Researcher: The target is protease synthase and sporulation negative regulatory protein pai 1 from Companilactobacillus: MVGVVMEDMKIHRCTIEDLKSLQEISRQTFAETFGPYNTDEHIKEYLERSYNDEVLGSELRESNSEFYFLMFDGKPVAYLKLNFGMNTLGYDAEEGNMELQRIYVLKEYYRHGFGKILFDKAVQEARDKKRTSICLGVWEHNDRALSFYTSMGFKKVSSHIFHMGDKPQTDYVLNMELN

The starting design is a 94-residue minibinder: MSRYTPEELIRRVDELQKRYGRRIRSMEELEEAIEEAEELAAIIREHLAELERRGDEEGARRVLEKFEKLVRLYSNMLERYALYYFFYKELEAQ

Predicted starting complex, target first:
Amino acid sequence: MVGVVMEDMKIHRCTIEDLKSLQEISRQTFAETFGPYNTDEHIKEYLERSYNDEVLGSELRESNSEFYFLMFDGKPVAYLKLNFGMNTLGYDAEEGNMELQRIYVLKEYYRHGFGKILFDKAVQEARDKKRTSICLGVWEHNDRALSFYTSMGFKKVSSHIFHMGDKPQTDYVLNMELN
Amino acid sequence: MSRYTPEELIRRVDELQKRYGRRIRSMEELEEAIEEAEELAAIIREHLAELERRGDEEGARRVLEKFEKLVRLYSNMLERYALYYFFYKELEAQ
Repeated sequence: MVGVVMEDMKIHRCTIEDLKSLQEISRQTFAETFGPYNTDEHIKEYLERSYNDEVLGSELRESNSEFYFLMFDGKPVAYLKLNFGMNTLGYDAEEGNMELQRIYVLKEYYRHGFGKILFDKAVQEARDKKRTSICLGVWEHNDRALSFYTSMGFKKVSSHIFHMGDKPQTDYVLNMELN
Repeated sequence: MSRYTPEELIRRVDELQKRYGRRIRSMEELEEAIEEAEELAAIIREHLAELERRGDEEGARRVLEKFEKLVRLYSNMLERYALYYFFYKELEAQ
């Protein structure tokens, strides 16, 4: 039996009143993902630049973007950011495209199926808003993400080279048509 | 101080957005863009306080609207920085 009790779980559309909670989960998910391999000072610097009141407040006020929490036992355990009519990828997308920009789950709640639940919410929002496709970016060496999104029906539609010093890296844009 | 009219600040945000609103092609360019955005943001914050103190509410409103767009561009650039710098370093360490 998969162990998630559905009545303990709720998806919440974020507003500016959720700024503190968004700040907390964003900082924690970033630290859980990147902290083991970077100095505490580097992590602290990034968190102050990226997950402060000004930046997250501006993002919450953007009318073409939406944030969602997955709430479990009354607290946010994962979050989702969607963009409509624009993307952060430099991808010349069709007008009806939606970008799935962020989908993150607290490490304590891995293997609860919460990433898939938020992904399904993203697909439902795209359908509800009459979107025709969903795009996202994946670095060529992020095999876990590539495997996940390919299994969901995403396909590579573009690639871009990004240079780290003299070393080229390839960024994929993945897209899934909605029917 | 005369060089920080609302029009000048708006123009500088527009120029940054035009220059960095398309796909950035290198870590060096990304770091430069982030630093430029941070420098302009600091100038605008200080000037918004000055415009409000002078009672120029329309100028402050116009500059704030552009500032919000600058902050969002900055946030997207920082996210790309994390994808390339921190995630790449994490994979190398394994």

Where does it sit?

Modeller: Its third helix lies along a site containing the target's aromatic Phe30, Phe34, Tyr46 and Trp139 and polar Ser58, Glu59, Arg61, Glu62, Gln101 and Arg102. A binder loop meets the target strand from His160 to Met164. Every structure here, and every gain, loss or tie, is computed rather than measured.

Researcher: Does p.Phe86Arg in the binder's third helix weaken the interaction?

Modeller: Yes, the predicted interaction weakens sharply. Phe86 nestles against the target's Phe30, Phe34 and His42, while the arginine variant finds no reliable placement. This aromatic patch probably accommodates a charge poorly.

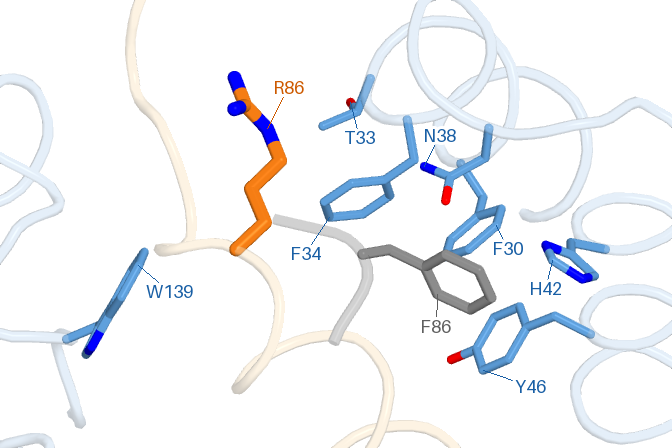
The p.Phe86Arg change, overlaid on the earlier pose near target Phe30, Phe34 and His42, with the old side chain gray, the new orange and target residues blue. The close-ups each come from a single predicted structure, whose polar contacts are dashed; a bond that most other predictions lack is treated as absent in the text.

Researcher: If p.Glu68Lys, in the same helix, were the only difference, would binding stay the same?

Modeller: No, it is predicted to decrease. Glu68 forms a salt bridge with the target's Arg61 and a backbone hydrogen bond to Ser58. With lysine the docking becomes uncertain, plausibly because positive now faces positive.

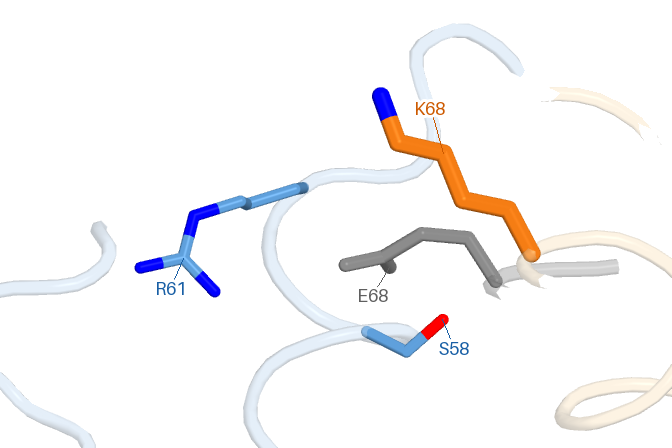
The p.Glu68Lys change beside target Ser58 and Arg61.

Researcher: Is p.Leu78Glu, midway along that helix, an upgrade?

Modeller: No, a large predicted downgrade. Leu78 rests on the target's Tyr46, Arg49 and Ser50, and the variant has no dependable pose. Despite the nearby arginine, this spot seems to favor nonpolar packing.

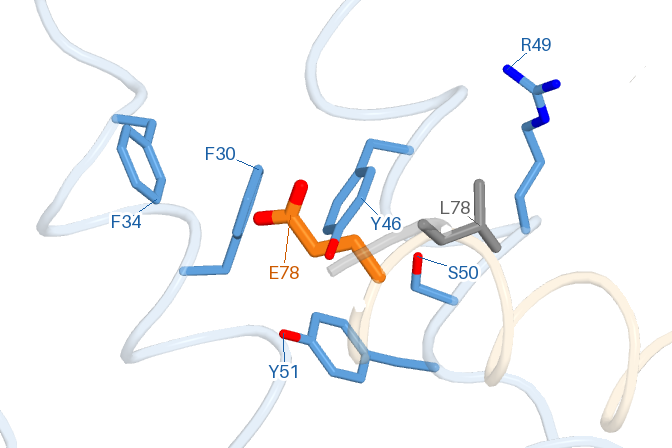
The p.Leu78Glu change, overlaid on the earlier pose near target Tyr46, Arg49 and Ser50.

Researcher: Does p.Leu83Tyr, further along, make this a weaker binder?

Modeller: No, a stronger one in the model. Leu83 has no lasting target contact, whereas tyrosine lies against the target's Trp139 and hydrogen-bonds to its backbone. That extra reach probably outweighs binder Arg23 losing its bond to the target's Leu89. This becomes the working design.

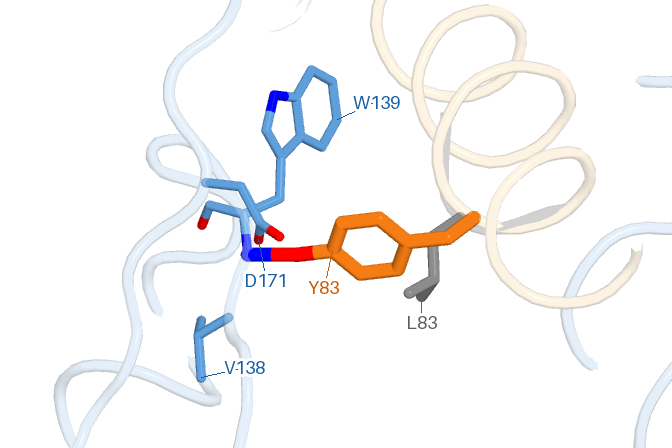
The p.Leu83Tyr change beside target Val138, Trp139 and Asp171.

Researcher: Do p.Arg25Met in the loop, p.Arg45His in the second helix and p.Ser75Tyr in the third together weaken the interaction?

Modeller: Yes, greatly, by prediction. Arg25 bonds through its backbone to the target's His163, Arg45 pairs with Glu54, and Ser75 hydrogen-bonds to Glu59 and Arg102. The variant has no settled position. A lost salt bridge or crowding by tyrosine could be responsible, but this step cannot separate the changes.

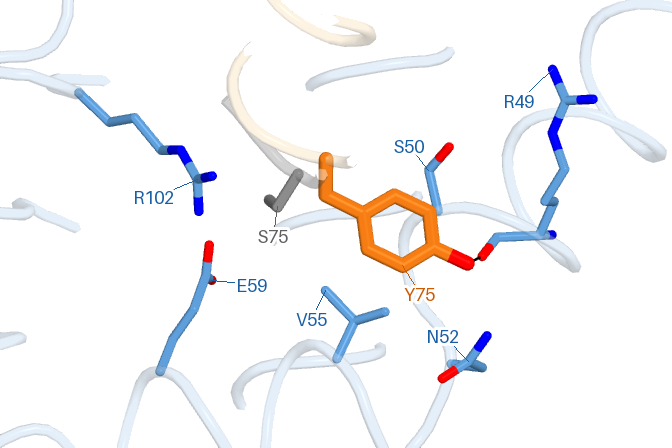
The p.Ser75Tyr change near target Val55, Glu59 and Arg102.

Researcher: With only p.Tyr84Phe changed in the third helix, would binding stay the same?

Modeller: Yes, about the same computationally. Tyr84 touches the target's Phe162, Met164 and Asp171, hydrogen-bonding to the last. Phenylalanine loses that bond but packs against Phe162, Gln169 and Asp171, so the hydroxyl looks dispensable. The working design keeps tyrosine.

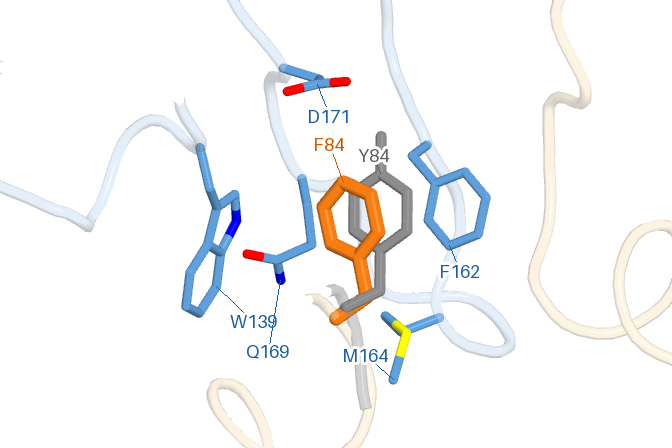
The p.Tyr84Phe change among target Phe162, Met164, Gln169 and Asp171.

Researcher: Is p.Arg72Gln, earlier in that helix, an upgrade?

Modeller: No, a steep modelled downgrade. Arg72 hydrogen-bonds to the target's Ser58, lies along Glu59 and forms a salt bridge with Glu62. The glutamine variant docks unconvincingly, suggesting this acidic patch needs a long, positive partner.

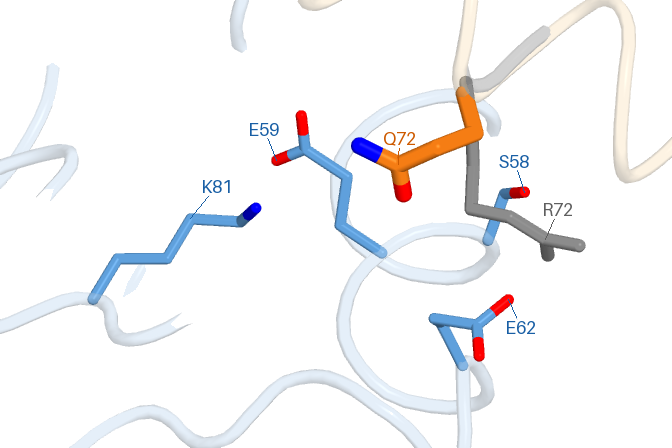
The p.Arg72Gln change, overlaid on the earlier pose near target Ser58, Glu59 and Glu62.

Researcher: Does p.Arg23Tyr in the loop make it a weaker binder?

Modeller: No, it is expected to be stronger. Arg23 hydrogen-bonds to the target's His160 and Gly90 backbone. Tyrosine gives up those bonds and packs against both His160 and Phe162, whose rings may suit an aromatic neighbor better. The working design takes this change.

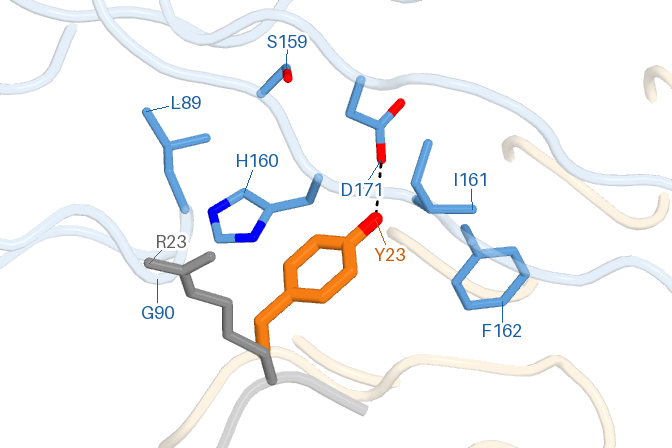
The p.Arg23Tyr change near target Gly90, His160 and Phe162.

Researcher: Do p.Glu68Ala, p.Leu78Tyr and p.Arg80Ile, all in the third helix, weaken the interaction?

Modeller: Yes, severely in the prediction. Glu68 pairs with the target's Arg61, Leu78 packs against Arg49 and Ser50, and Arg80 touches Phe162. No trustworthy pose remains. The earlier losses at 68 and 78 make those positions suspects, but no change is isolated here.

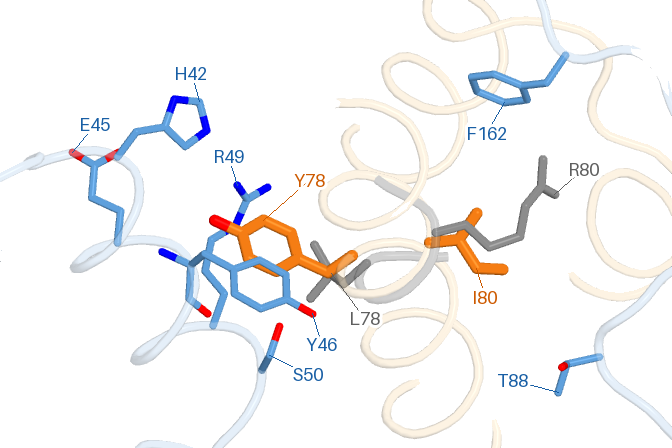
The p.Leu78Tyr and p.Arg80Ile changes, overlaid on the earlier pose near target Tyr46, Arg49, Ser50 and Phe162.

Researcher: If p.Ala82Gly were that helix's only change, would binding hold steady?

Modeller: No, predicted binding falls. Ala82 tucks against the target's Phe30 and Tyr46, while glycine only grazes Tyr46. Removing the methyl group probably leaves a gap and may loosen the helix.

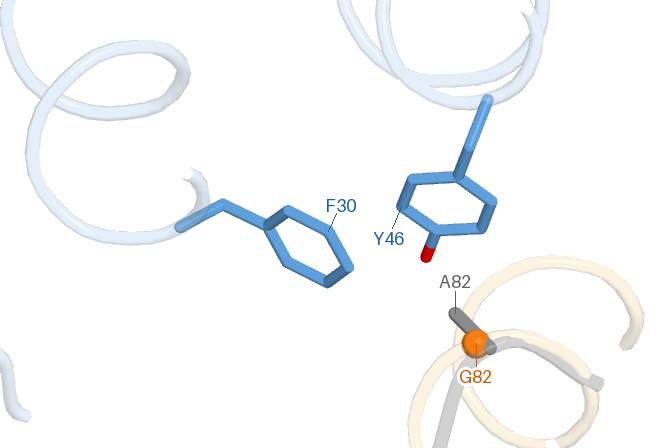
The p.Ala82Gly change beside target Phe30 and Tyr46.

Researcher: Is p.Glu79Leu, one turn earlier, an upgrade?

Modeller: No, a major computed downgrade. Glu79 hydrogen-bonds to the target's Gln101 and forms a salt bridge with Arg102. Leucine's side chain can do neither, which likely explains why the variant cannot be placed reliably.

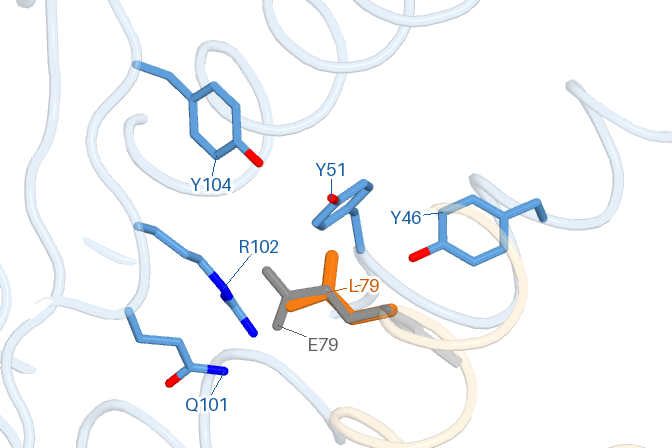
The p.Glu79Leu change, overlaid on the earlier pose near target Gln101 and Arg102.

Researcher: Does p.Arg25Glu in the loop make it a weaker binder?

Modeller: No, predicted binding is essentially unchanged. Both residues hydrogen-bond to the target's His163 backbone to backbone, which presumably makes the charge reversal tolerable. The working design stays as it is.

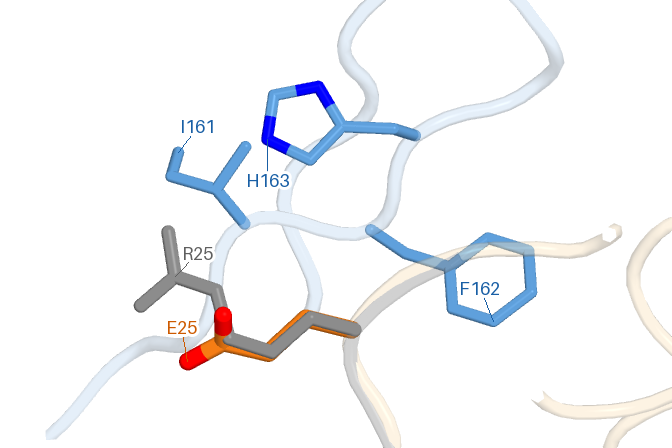
The p.Arg25Glu change beside target Ile161, Phe162 and His163.

Researcher: Does p.Ile34Val in the second helix weaken the interaction?

Modeller: Yes, markedly in the model. Ile34 only brushes the target's Arg49, yet the valine variant has no clear docking position. The contacts don't explain this, though Ile34 might support the binder's own fold.

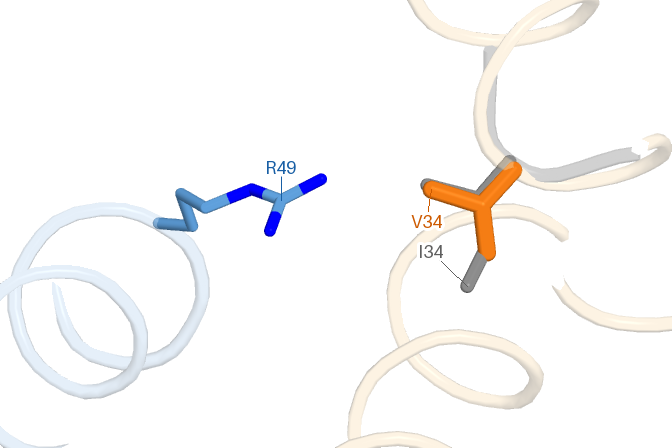
The p.Ile34Val change, overlaid on the earlier pose near target Arg49.

Researcher: Would binding stay the same with just p.Arg72Ala in the third helix?

Modeller: No, it is expected to drop heavily. Arginine engages the target's Ser58, Glu59 and Glu62, whereas alanine scarcely reaches Ser58. As with glutamine, lost length and charge are the likely cause.

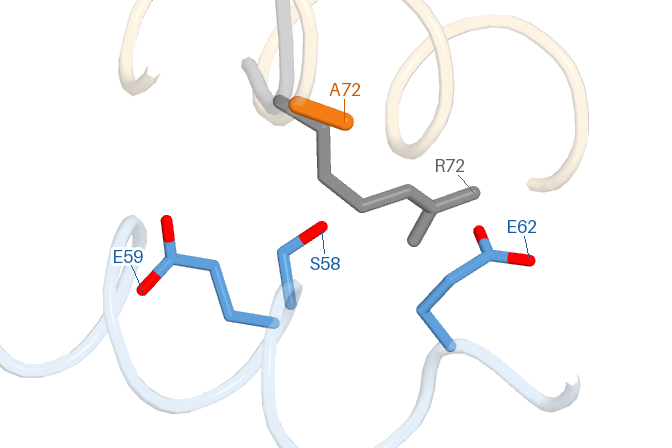
The p.Arg72Ala change beside target Ser58, Glu59 and Glu62.

Researcher: Is p.Phe87Met, late in that helix, an upgrade?

Modeller: No, more of a predicted sidegrade. Both side chains lean on the target's Trp139, so a flexible hydrophobic residue apparently serves as well as a ring. The working design retains phenylalanine.

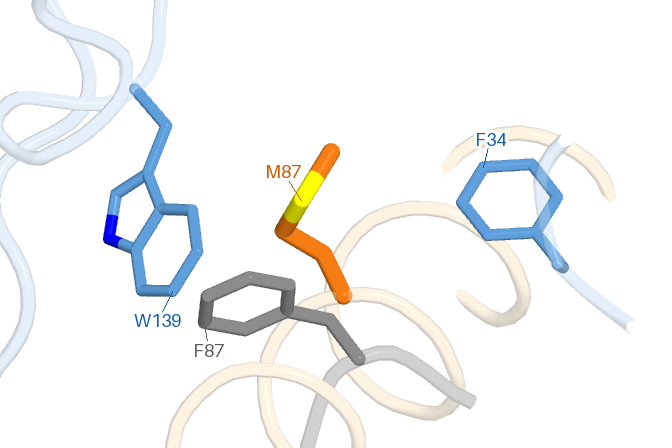
The p.Phe87Met change near target Phe34 and Trp139.

Researcher: Do p.Arg25Phe and p.Ser26Thr in the loop, plus p.Ile34Thr in the second helix, make it a weaker binder?

Modeller: Yes, far weaker by prediction. Arg25 bonds to the target's His163 backbone, Ser26 skims Phe162 and His163, and Ile34 skims Arg49. The variant's placement is unresolved. The valine result casts suspicion on position 34, but the loop changes may contribute.

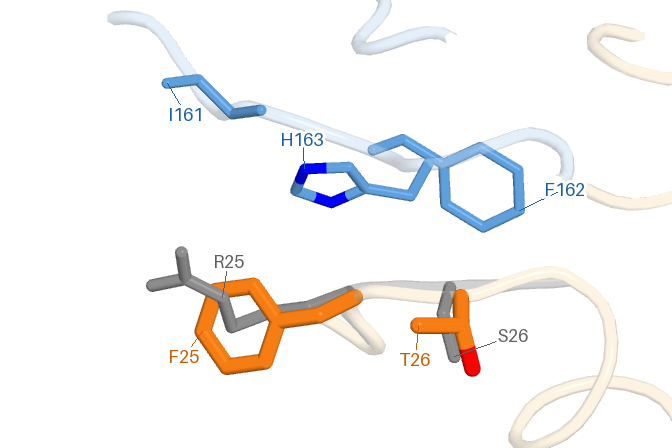
The p.Arg25Phe and p.Ser26Thr changes beside target Ile161, Phe162 and His163.

Researcher: Do p.Arg25Glu in the loop, with p.Val71Leu and p.Glu79Asp in the third helix, weaken the interaction?

Modeller: No, the predicted interaction tightens. Glu25 preserves the backbone bond to the target's His163. Leu71 keeps valine's contacts with Glu54 and Ser58 but loses Val55. Asp79, like glutamate, engages Gln101 and Arg102. Elsewhere, binder Ser75 gains a bond to Arg102, Arg80 bonds to the Thr88 backbone, and Tyr81 meets Tyr46, while Glu68 and Arg72 lose some bonding to Ser58. Since p.Arg25Glu alone is neutral, the helix changes may improve the fit, but neither can be credited individually. All three enter the working design.

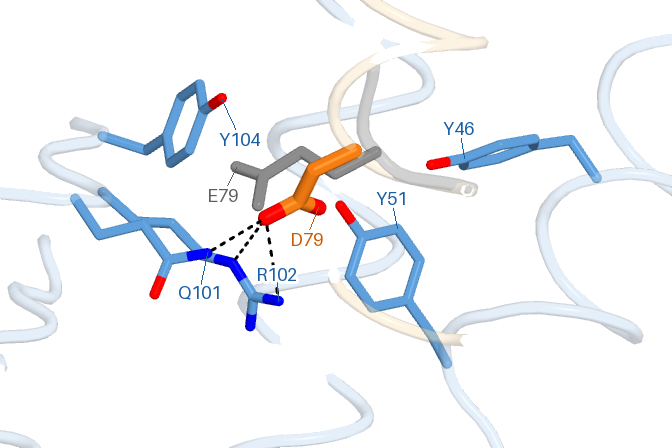
The p.Glu79Asp change near target Tyr46, Gln101 and Arg102.

Researcher: Which design comes out best overall?

Modeller: That one, carrying p.Arg23Tyr, p.Arg25Glu, p.Val71Leu, p.Glu79Asp and p.Leu83Tyr. It is predicted to bind far better than the start, with a confidently modelled interface: MSRYTPEELIRRVDELQKRYGRYIESMEELEEAIEEAEELAAIIREHLAELERRGDEEGARRVLEKFEKLLRLYSNMLDRYAYYYFFYKELEAQ

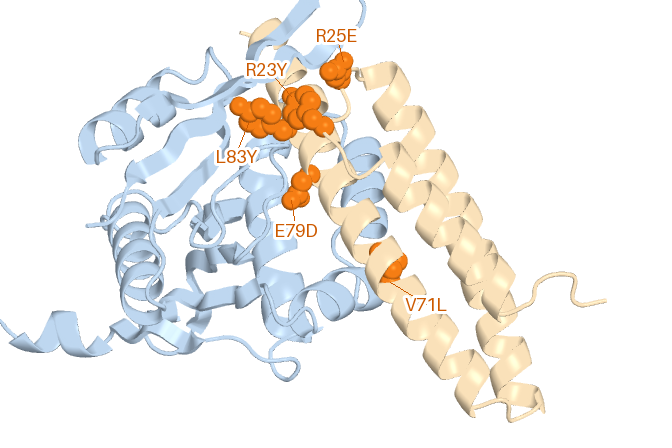
The final complex, with the target pale blue, the binder pale orange and side chains differing from the start as orange spheres.

Researcher: What does this target want from a binder?

Modeller: The predictions favor nonpolar packing alongside matched charges. On the binder, that means Phe86 and Ala82 against the target's Phe30 patch, Leu78 by Tyr46 and Arg49, and tyrosines at 83 and 23 meeting Trp139 and Phe162 respectively. They also favor Arg72 facing the target's Glu62, Glu68 facing Arg61, and an acid at 79 for Gln101 and Arg102.

Binder position 84 accepts tyrosine or phenylalanine, 87 phenylalanine or methionine, and 25 arginine or glutamate, with its backbone bond intact. The predictions argue against adding charge at 78 or 86, removing or reversing it at 68, 72 or 79, putting glycine at 82, and trimming Ile34, however little it touches the target.